# Antibody Fv variants against an arsenical resistance operon repressor

The starting design is an antibody Fv that sits on the arsenical resistance operon repressor from Actinomycetes, covering a pair of strands, the turn between them and nearby helices. Every structure and binding outcome described here is computed, not measured.

Target sequence: MSEDVTIATRQRRTKAPGDADCGTDPLCCVPLGDAGFTEADAERVANVLKAMGDPARVRVLALIRGALSGEVCVGELVEPLGLSQPTVSHHLRVMTEAGLLRRERRGSWAWYSINADRLAEIRTLLA

Starting design: VH: QVQLQQSGPRLVRPSQTLSLTCAISGDSVTNDGFLWSWIRQSPSRGLEWLGRTYVSDKQYNDYAVSVKSRITVNPDTSRNQFTLQLNSVTPEDTALYYCAREEFYDDWSEFSYIAYWGQGTLVTVSS VL: QSALTQPASVSGSPGQSITISCTGTSSLVRYMDFVNWYQQHPDKAPKVLLYETSKRPSGVSSRFSGSKSGNTASLTISGLQAEDQADYHCSSDASESTSVFGGGTKLTVL

Predicted complex (target, then binder):
């Protein structure tokens, strides 16, 4: 009857599977709820994390954080990154479509800033 | 199907202000996919890009260095038009003036081309 | 005095290919991948032929093509036709937010 996991303050980790009767088994597993985190939430968060998972895009984040105004345009990133303008624009597009950056056109040029709301969601989940 | 119709005086005296209006039909001056510009043409100088306005939740203007101390381009959202004011004109400002709509290369580009031109207004600056 | 230099005139016979150049000053090198070309017939407003150096808007003949080498953009017209006789203008950005035109090229079809 006894299981090998018998720690008083530890959550029981090995319990009877499925529809097994858990009434008298001290090692019964209780299914976890979704903790208020839906499949759509997971997709949104995963998309942001995928957009962050590139060395050039991490450097873009660092450059935006370092900017006095908290925002940059494509032209300001070309030299520091050592990438062509089309390549920099590609990275900015990937990051913006994932929700990691906000984009605002000002005349002919668009300006990019970190989407603080989206990062706050990730911090809350991971903290 | 976008049409640009220009109006304004054809004779302006030296030191006065040249004022032209461009009425837009088939689109809105507040369409943030486009820029609204003024260009002039003379035999001695050819085509000269003068400046533009971009309207979204704010107005953003860009002006050619040669005229930036004297030029103003303003949108008029209530009449769906935009205007050119060029202060302190001299005979060298005699030219054929065009209003135009610039279009970005695509939604993610910082660069544009002139897709639609007004009919042109010949303005003579003389005593 | 334009920052973009074009030849004043070019001529060719029907059926030939001709090329019109547009050369930027050193300050424009980064903008020479983003050159626009306009065709202007007498007493008409210009109309766009090419944008982004080599892209054709809908309705523009494939006889018009564009390229770039260094700080020089080129418009090539193949199979020259009488109706190609016009003025041709290049443009590019001159700074982060301003634009400039070349001096224009008159094409004569012989």

HC and LC mark the binder's heavy and light chains, each numbered sequentially rather than by an antibody scheme. HC CDR-H3 runs along target Arg103 and Arg105 and reaches the helices, while CDR-H1, CDR-H2 and LC CDR-L3 surround the turn at target Gly107 and Ser108. Each variant is built on and compared with the parent, the best design so far.

## 1. HC p.Tyr54His

HC Tyr54, in CDR-H2, lies against target Arg105 and Gly107. Histidine is expected to make little difference, so the parent stays. It keeps both contacts and hydrogen-bonds to the target Gly107 backbone, while other hydrogen bonds form or break elsewhere. Either ring seems able to cover this spot.

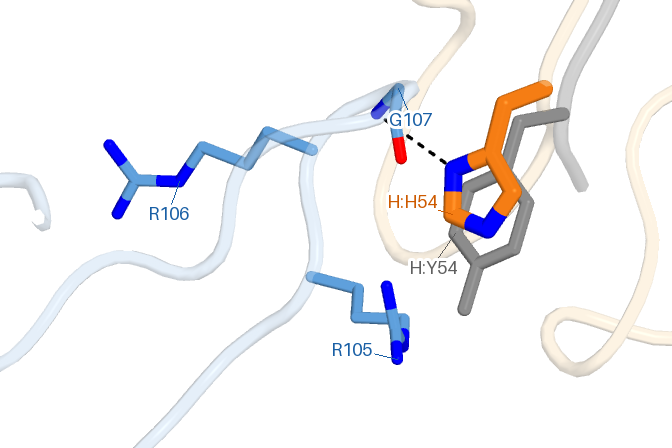
HC p.Tyr54His beside target Arg105, Arg106 and Gly107, with the old side chain gray, the new one orange and target residues blue. These views use one predicted model apiece and draw its polar contacts as dashes; a bond that most other predictions lack is treated as absent in the text.

## 2. HC p.Phe104Asp/p.Ser109Asp/p.Glu110Asp

In CDR-H3, HC Phe104 rests on target Arg105 and Ser108, and HC Ser109 makes a backbone hydrogen bond to that arginine. HC Glu110 touches target Val74 and Trp109 and bonds to the target Ala110 backbone. Together, the substitutions are expected to hurt and are dropped. No reliable pose emerges. Lost aromatic packing or crowded negative charge could be responsible.

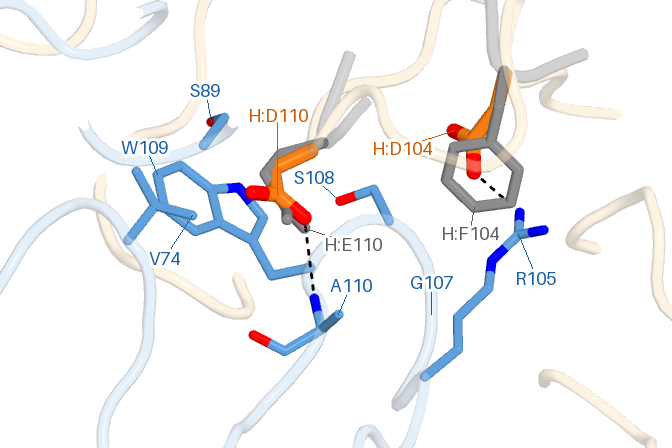
HC p.Phe104Asp/p.Glu110Asp with target Val74, Arg105, Ser108, Trp109 and Ala110.

## 3. HC p.Glu110Asp

This time HC Glu110, which meets target Val74, Trp109 and Ala110, changes alone. The substitution is expected to help, and the variant becomes the parent. Aspartate leaves target Val74, keeps the other contacts and adds a backbone hydrogen bond to target Ser108, which loses its bond to HC Arg52. The shorter acid probably fits more neatly beside the turn. This also suggests that variant 2 suffers from one or both of its other substitutions.

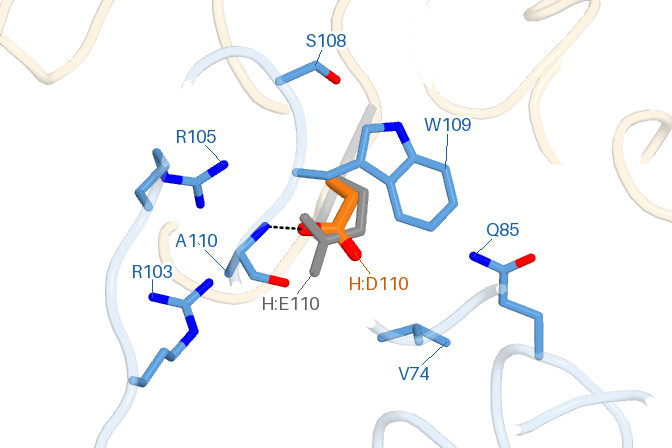
HC p.Glu110Asp among target Val74, Arg105, Ser108, Trp109 and Ala110.

## 4. HC p.Trp108Gln

HC Trp108, in CDR-H3, nestles against target Arg93, Thr96 and Glu97 on a helix and target Arg103 on a strand. Glutamine is expected to hurt badly and is not kept. The Fv cannot be placed with confidence. The broad indole ring likely spans helix and strand in a way that a narrow polar chain cannot.

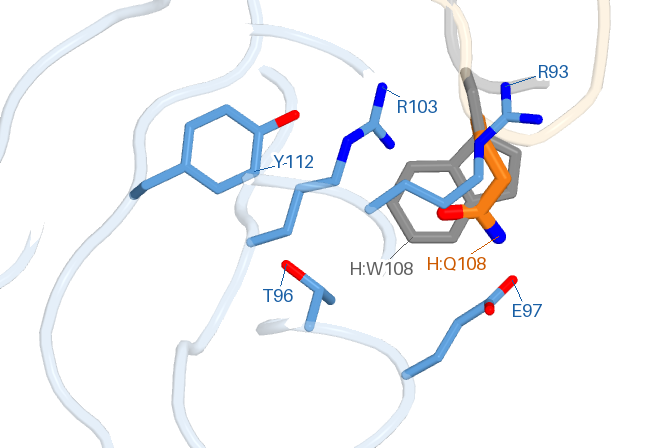
HC p.Trp108Gln with target Arg93, Thr96, Glu97 and Arg103.

## 5. HC p.Trp108Asp

An acid now replaces HC Trp108, whose neighbors include target Arg93 and Arg103. This is expected to hurt greatly, leaving the parent unchanged. The pose is uncertain, but any attraction to the arginines apparently fails to repay the lost packing.

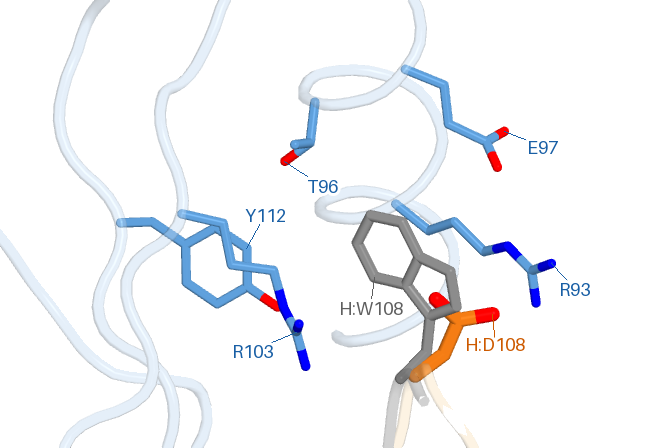
HC p.Trp108Asp laid onto the parent's pose, near target Arg93, Thr96, Glu97 and Arg103.

## 6. HC p.Trp108Asn

Small, neutral asparagine takes the place of HC Trp108 against the same target helix and strand. It is expected to hurt severely and is discarded. Again there is no dependable pose. Since amides and an acid fare alike, the missing ring is the likeliest common cause.

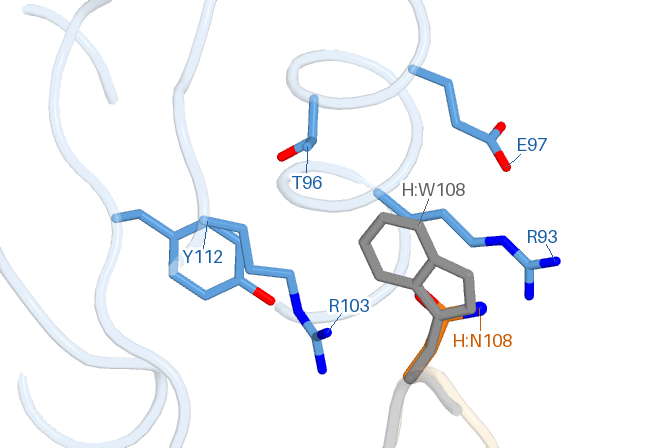
HC p.Trp108Asn overlaid on the parent's pose, with target Arg93, Thr96, Glu97 and Arg103.

## 7. HC p.Asp110Tyr

HC Asp110 leans on target Trp109 and hydrogen-bonds with target Ser108 and Ala110. Tyrosine is expected to hurt a great deal, so aspartate stays. The new contacts cannot be read reliably. A site that prefers aspartate to glutamate may have little room for a ring, and the carboxylate is lost as well.

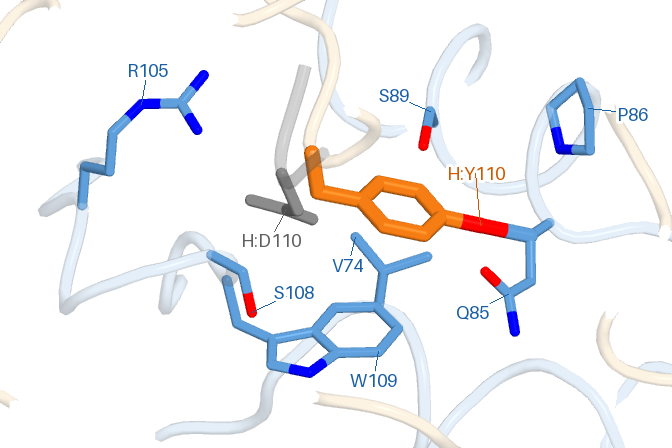
HC p.Asp110Tyr with target Val74, Gln85, Arg105, Ser108 and Trp109.

## 8. HC p.Arg52His/p.Tyr54Glu/p.Asp110Leu

In CDR-H2, HC Arg52 grazes target Ser108 and HC Tyr54 covers target Arg105 and Gly107. HC Asp110 engages target Ser108 through Ala110. The combination is expected to hurt sharply and is set aside. No trustworthy pose results. Leucine's side chain cannot hydrogen-bond and glutamate offers no flat ring, but their effects cannot be separated.

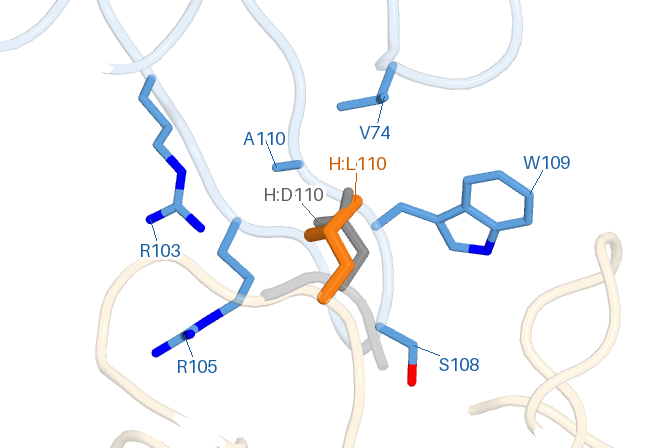
HC p.Asp110Leu near target Arg105, Ser108, Trp109 and Ala110.

## 9. HC p.Arg52Leu/p.Tyr60Met/p.Phe104Leu

HC Arg52 brushes target Ser108, HC Tyr60 in CDR-H2 lies on target Arg106, and HC Phe104 meets target Arg105 and Ser108. Replacing them is expected to hurt heavily, and the parent stands. The placement of the Fv becomes uncertain. Aliphatic chains may be poor stand-ins for rings lying against arginines, though no single substitution can be blamed.

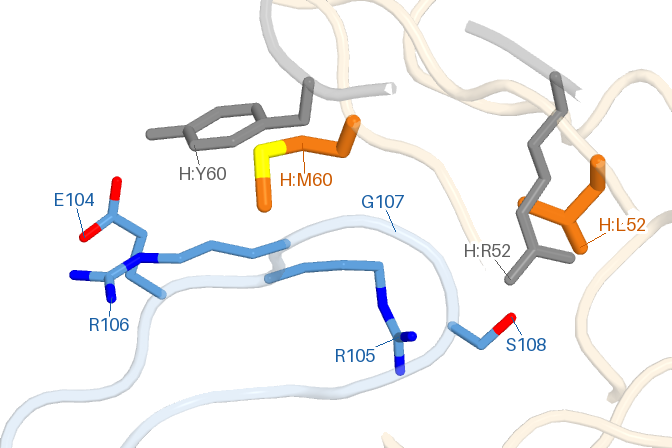
HC p.Arg52Leu/p.Tyr60Met along target Glu104 through Ser108.

## 10. HC p.Asp32Thr/p.Gly33Lys and LC p.Phe34Tyr

In CDR-H1, HC Asp32 only skims target Arg105, and HC Gly33 has no lasting contact. LC Phe34, in CDR-L1, just reaches target Pro86. This set is expected to help greatly and is carried forward whole.

LC Tyr34 now settles against target Pro86, while the new HC residues remain peripheral. Elsewhere, HC Asp110 gains a salt bridge with target Arg105, framework HC Asp62 bonds to target Ser108, and HC Tyr60 reaches target Gly107. HC Leu35 leaves that glycine, and the backbone bonds from HC Asp107 to target Arg105 and from HC Asp110 to target Ser108 disappear. The benefit may come from this wider resettling, and no substitution can take sole credit.

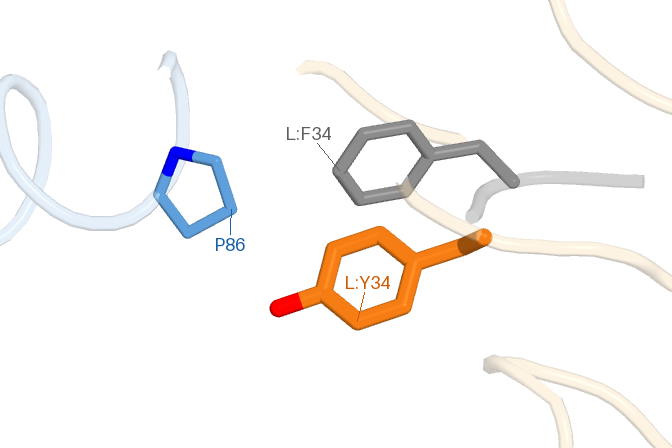
LC p.Phe34Tyr beside target Pro86.

## 11. HC p.Ser112Leu

HC Ser112, in CDR-H3, makes no consistent contact with the target. Leucine is expected to help and joins the parent. It only grazes target Ser108, but HC Phe111 now also rests on target Pro86, and HC Asp57 no longer sits close to the like-charged target Glu104. The leucine's own contact explains little, so it may act by shaping the loop.

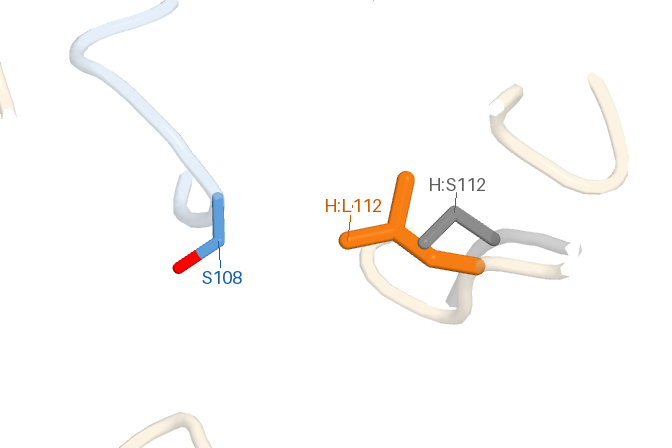
HC p.Ser112Leu beside target Ser108.

## 12. HC p.Tyr54Phe/p.Tyr60Met/p.Ser109Gly

HC Tyr54 and Tyr60 together cover target Arg105 through Gly107, and HC Ser109 makes its backbone bond to target Arg105. The variant is expected to hurt binding badly and goes no further. It has no well-defined pose. Glycine might loosen CDR-H3, or the CDR-H2 changes might weaken packing at the turn.

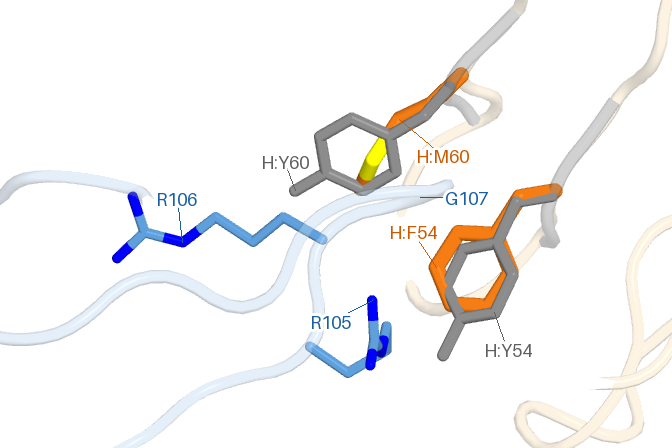
HC p.Tyr54Phe/p.Tyr60Met laid onto the parent's pose, with target Arg105, Arg106 and Gly107.

## 13. HC p.Tyr60Asp/p.Ser109Asp and LC p.Asp33Ile

HC Tyr60 contacts target Arg106 and Gly107, HC Ser109 bonds to target Arg105, and LC Asp33 in CDR-L1 sits against target Pro86. These substitutions are expected to hurt greatly, and none is kept. HC Asp109 and LC Ile33 preserve the old contacts, but HC Asp60 loses hold of the target. HC Tyr54 shifts from target Arg105 to Arg106, and LC Ser97 loses a hydrogen bond to target Trp109. The missing HC Tyr60 ring is a plausible cause, though it is not isolated.

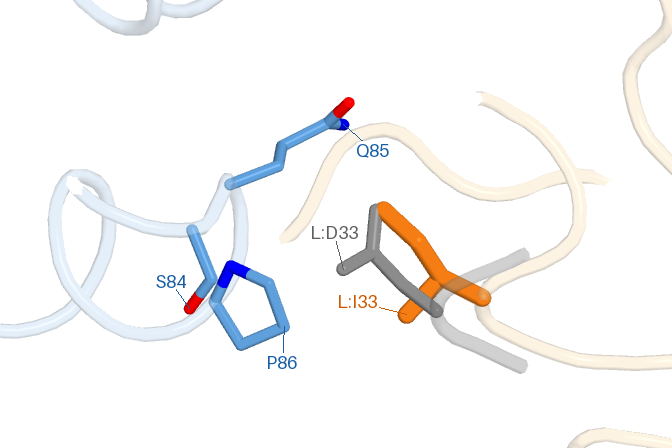
LC p.Asp33Ile with target Ser84, Gln85 and Pro86.

## 14. HC p.Phe104Met and LC p.Asp33Leu/p.Ser97Arg

HC Phe104 lies on target Arg105 and Ser108, LC Asp33 meets target Pro86, and LC Ser97 in CDR-L3 hydrogen-bonds to target Trp109. Changing all three is expected to hurt severely, so the parent remains. HC Met104 keeps only target Arg105, LC Leu33 moves to target Gln85, and LC Arg97 makes merely glancing contacts. HC Leu112 presses closer to target Ser108, but the contacts recently gained by HC Tyr60, Asp62 and Phe111 vanish, and HC Asp57 again nears target Glu104. The set appears to disturb how the whole Fv sits.

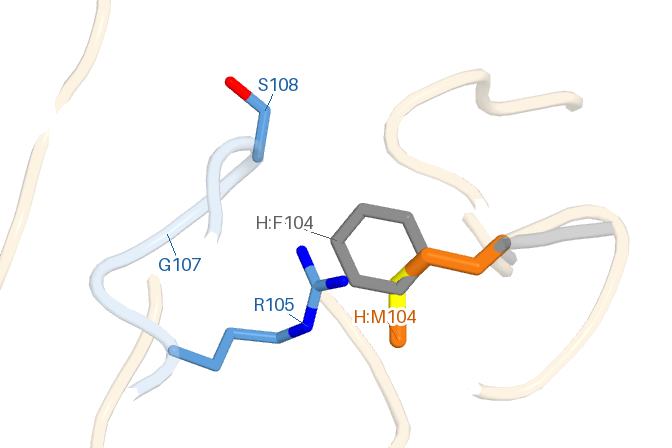
HC p.Phe104Met with target Arg105, Gly107 and Ser108.

## 15. LC p.Glu96Arg

LC Glu96, in CDR-L3, touches target Ser108 and Trp109 in the starting design but has no stable contact in the parent. Reversing its charge is expected neither to help nor to hurt appreciably, and glutamate stays. Arginine lies against target Gly75 and Trp109, with a backbone hydrogen bond to the latter. The cost of ordering a long, flexible side chain may offset these contacts.

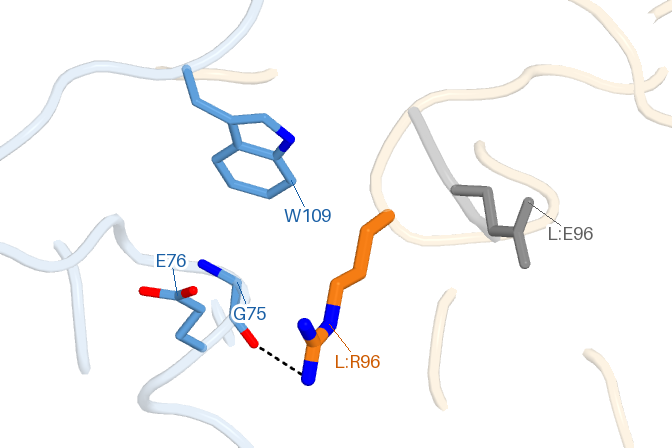
LC p.Glu96Arg with target Gly75, Glu76 and Trp109.

## Final design

Variant 11 is the best overall and is predicted to bind far better than the starting design. It carries HC p.Asp32Thr/p.Gly33Lys/p.Glu110Asp/p.Ser112Leu and LC p.Phe34Tyr.

Final sequence: VH: QVQLQQSGPRLVRPSQTLSLTCAISGDSVTNTKFLWSWIRQSPSRGLEWLGRTYVSDKQYNDYAVSVKSRITVNPDTSRNQFTLQLNSVTPEDTALYYCAREEFYDDWSDFLYIAYWGQGTLVTVSS VL: QSALTQPASVSGSPGQSITISCTGTSSLVRYMDYVNWYQQHPDKAPKVLLYETSKRPSGVSSRFSGSKSGNTASLTISGLQAEDQADYHCSSDASESTSVFGGGTKLTVL

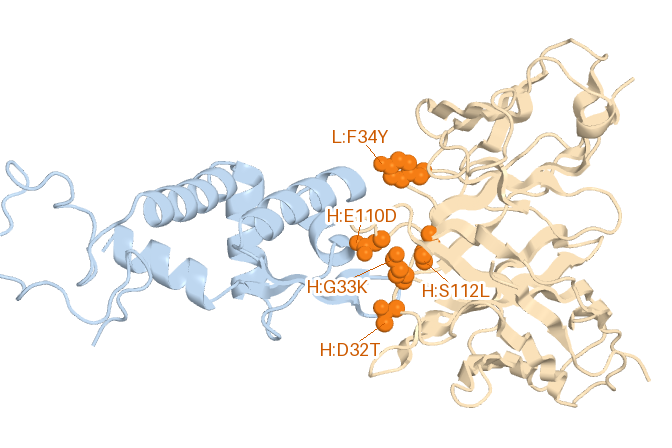
The whole final complex, with the target pale blue, the binder pale orange and side chains that differ from the start as orange spheres.

## What the target wants

The predictions favor an interface built on CDR-H3, with a large aromatic, HC Trp108, spanning the target's helix and strand, and a short acid, HC Asp110, pairing with target Arg105 and the target Ala110 backbone. Rings at HC 54, 60 and 104 cover target Arg105 through Ser108. Histidine serves about as well as tyrosine at HC 54, while the case for the other rings rests on combined substitutions.

Leucine is favored over serine at HC 112, probably indirectly. HC Phe111 and LC Tyr34 cover target Pro86, although that tyrosine is assessed only alongside HC Thr32 and Lys33.

The predictions argue against smaller polar residues at HC 108, a bulky ring at HC 110, and combinations that strip aromatics from around the target's turn. Extra contacts at HC 54 or LC 96 bring no clear predicted gain.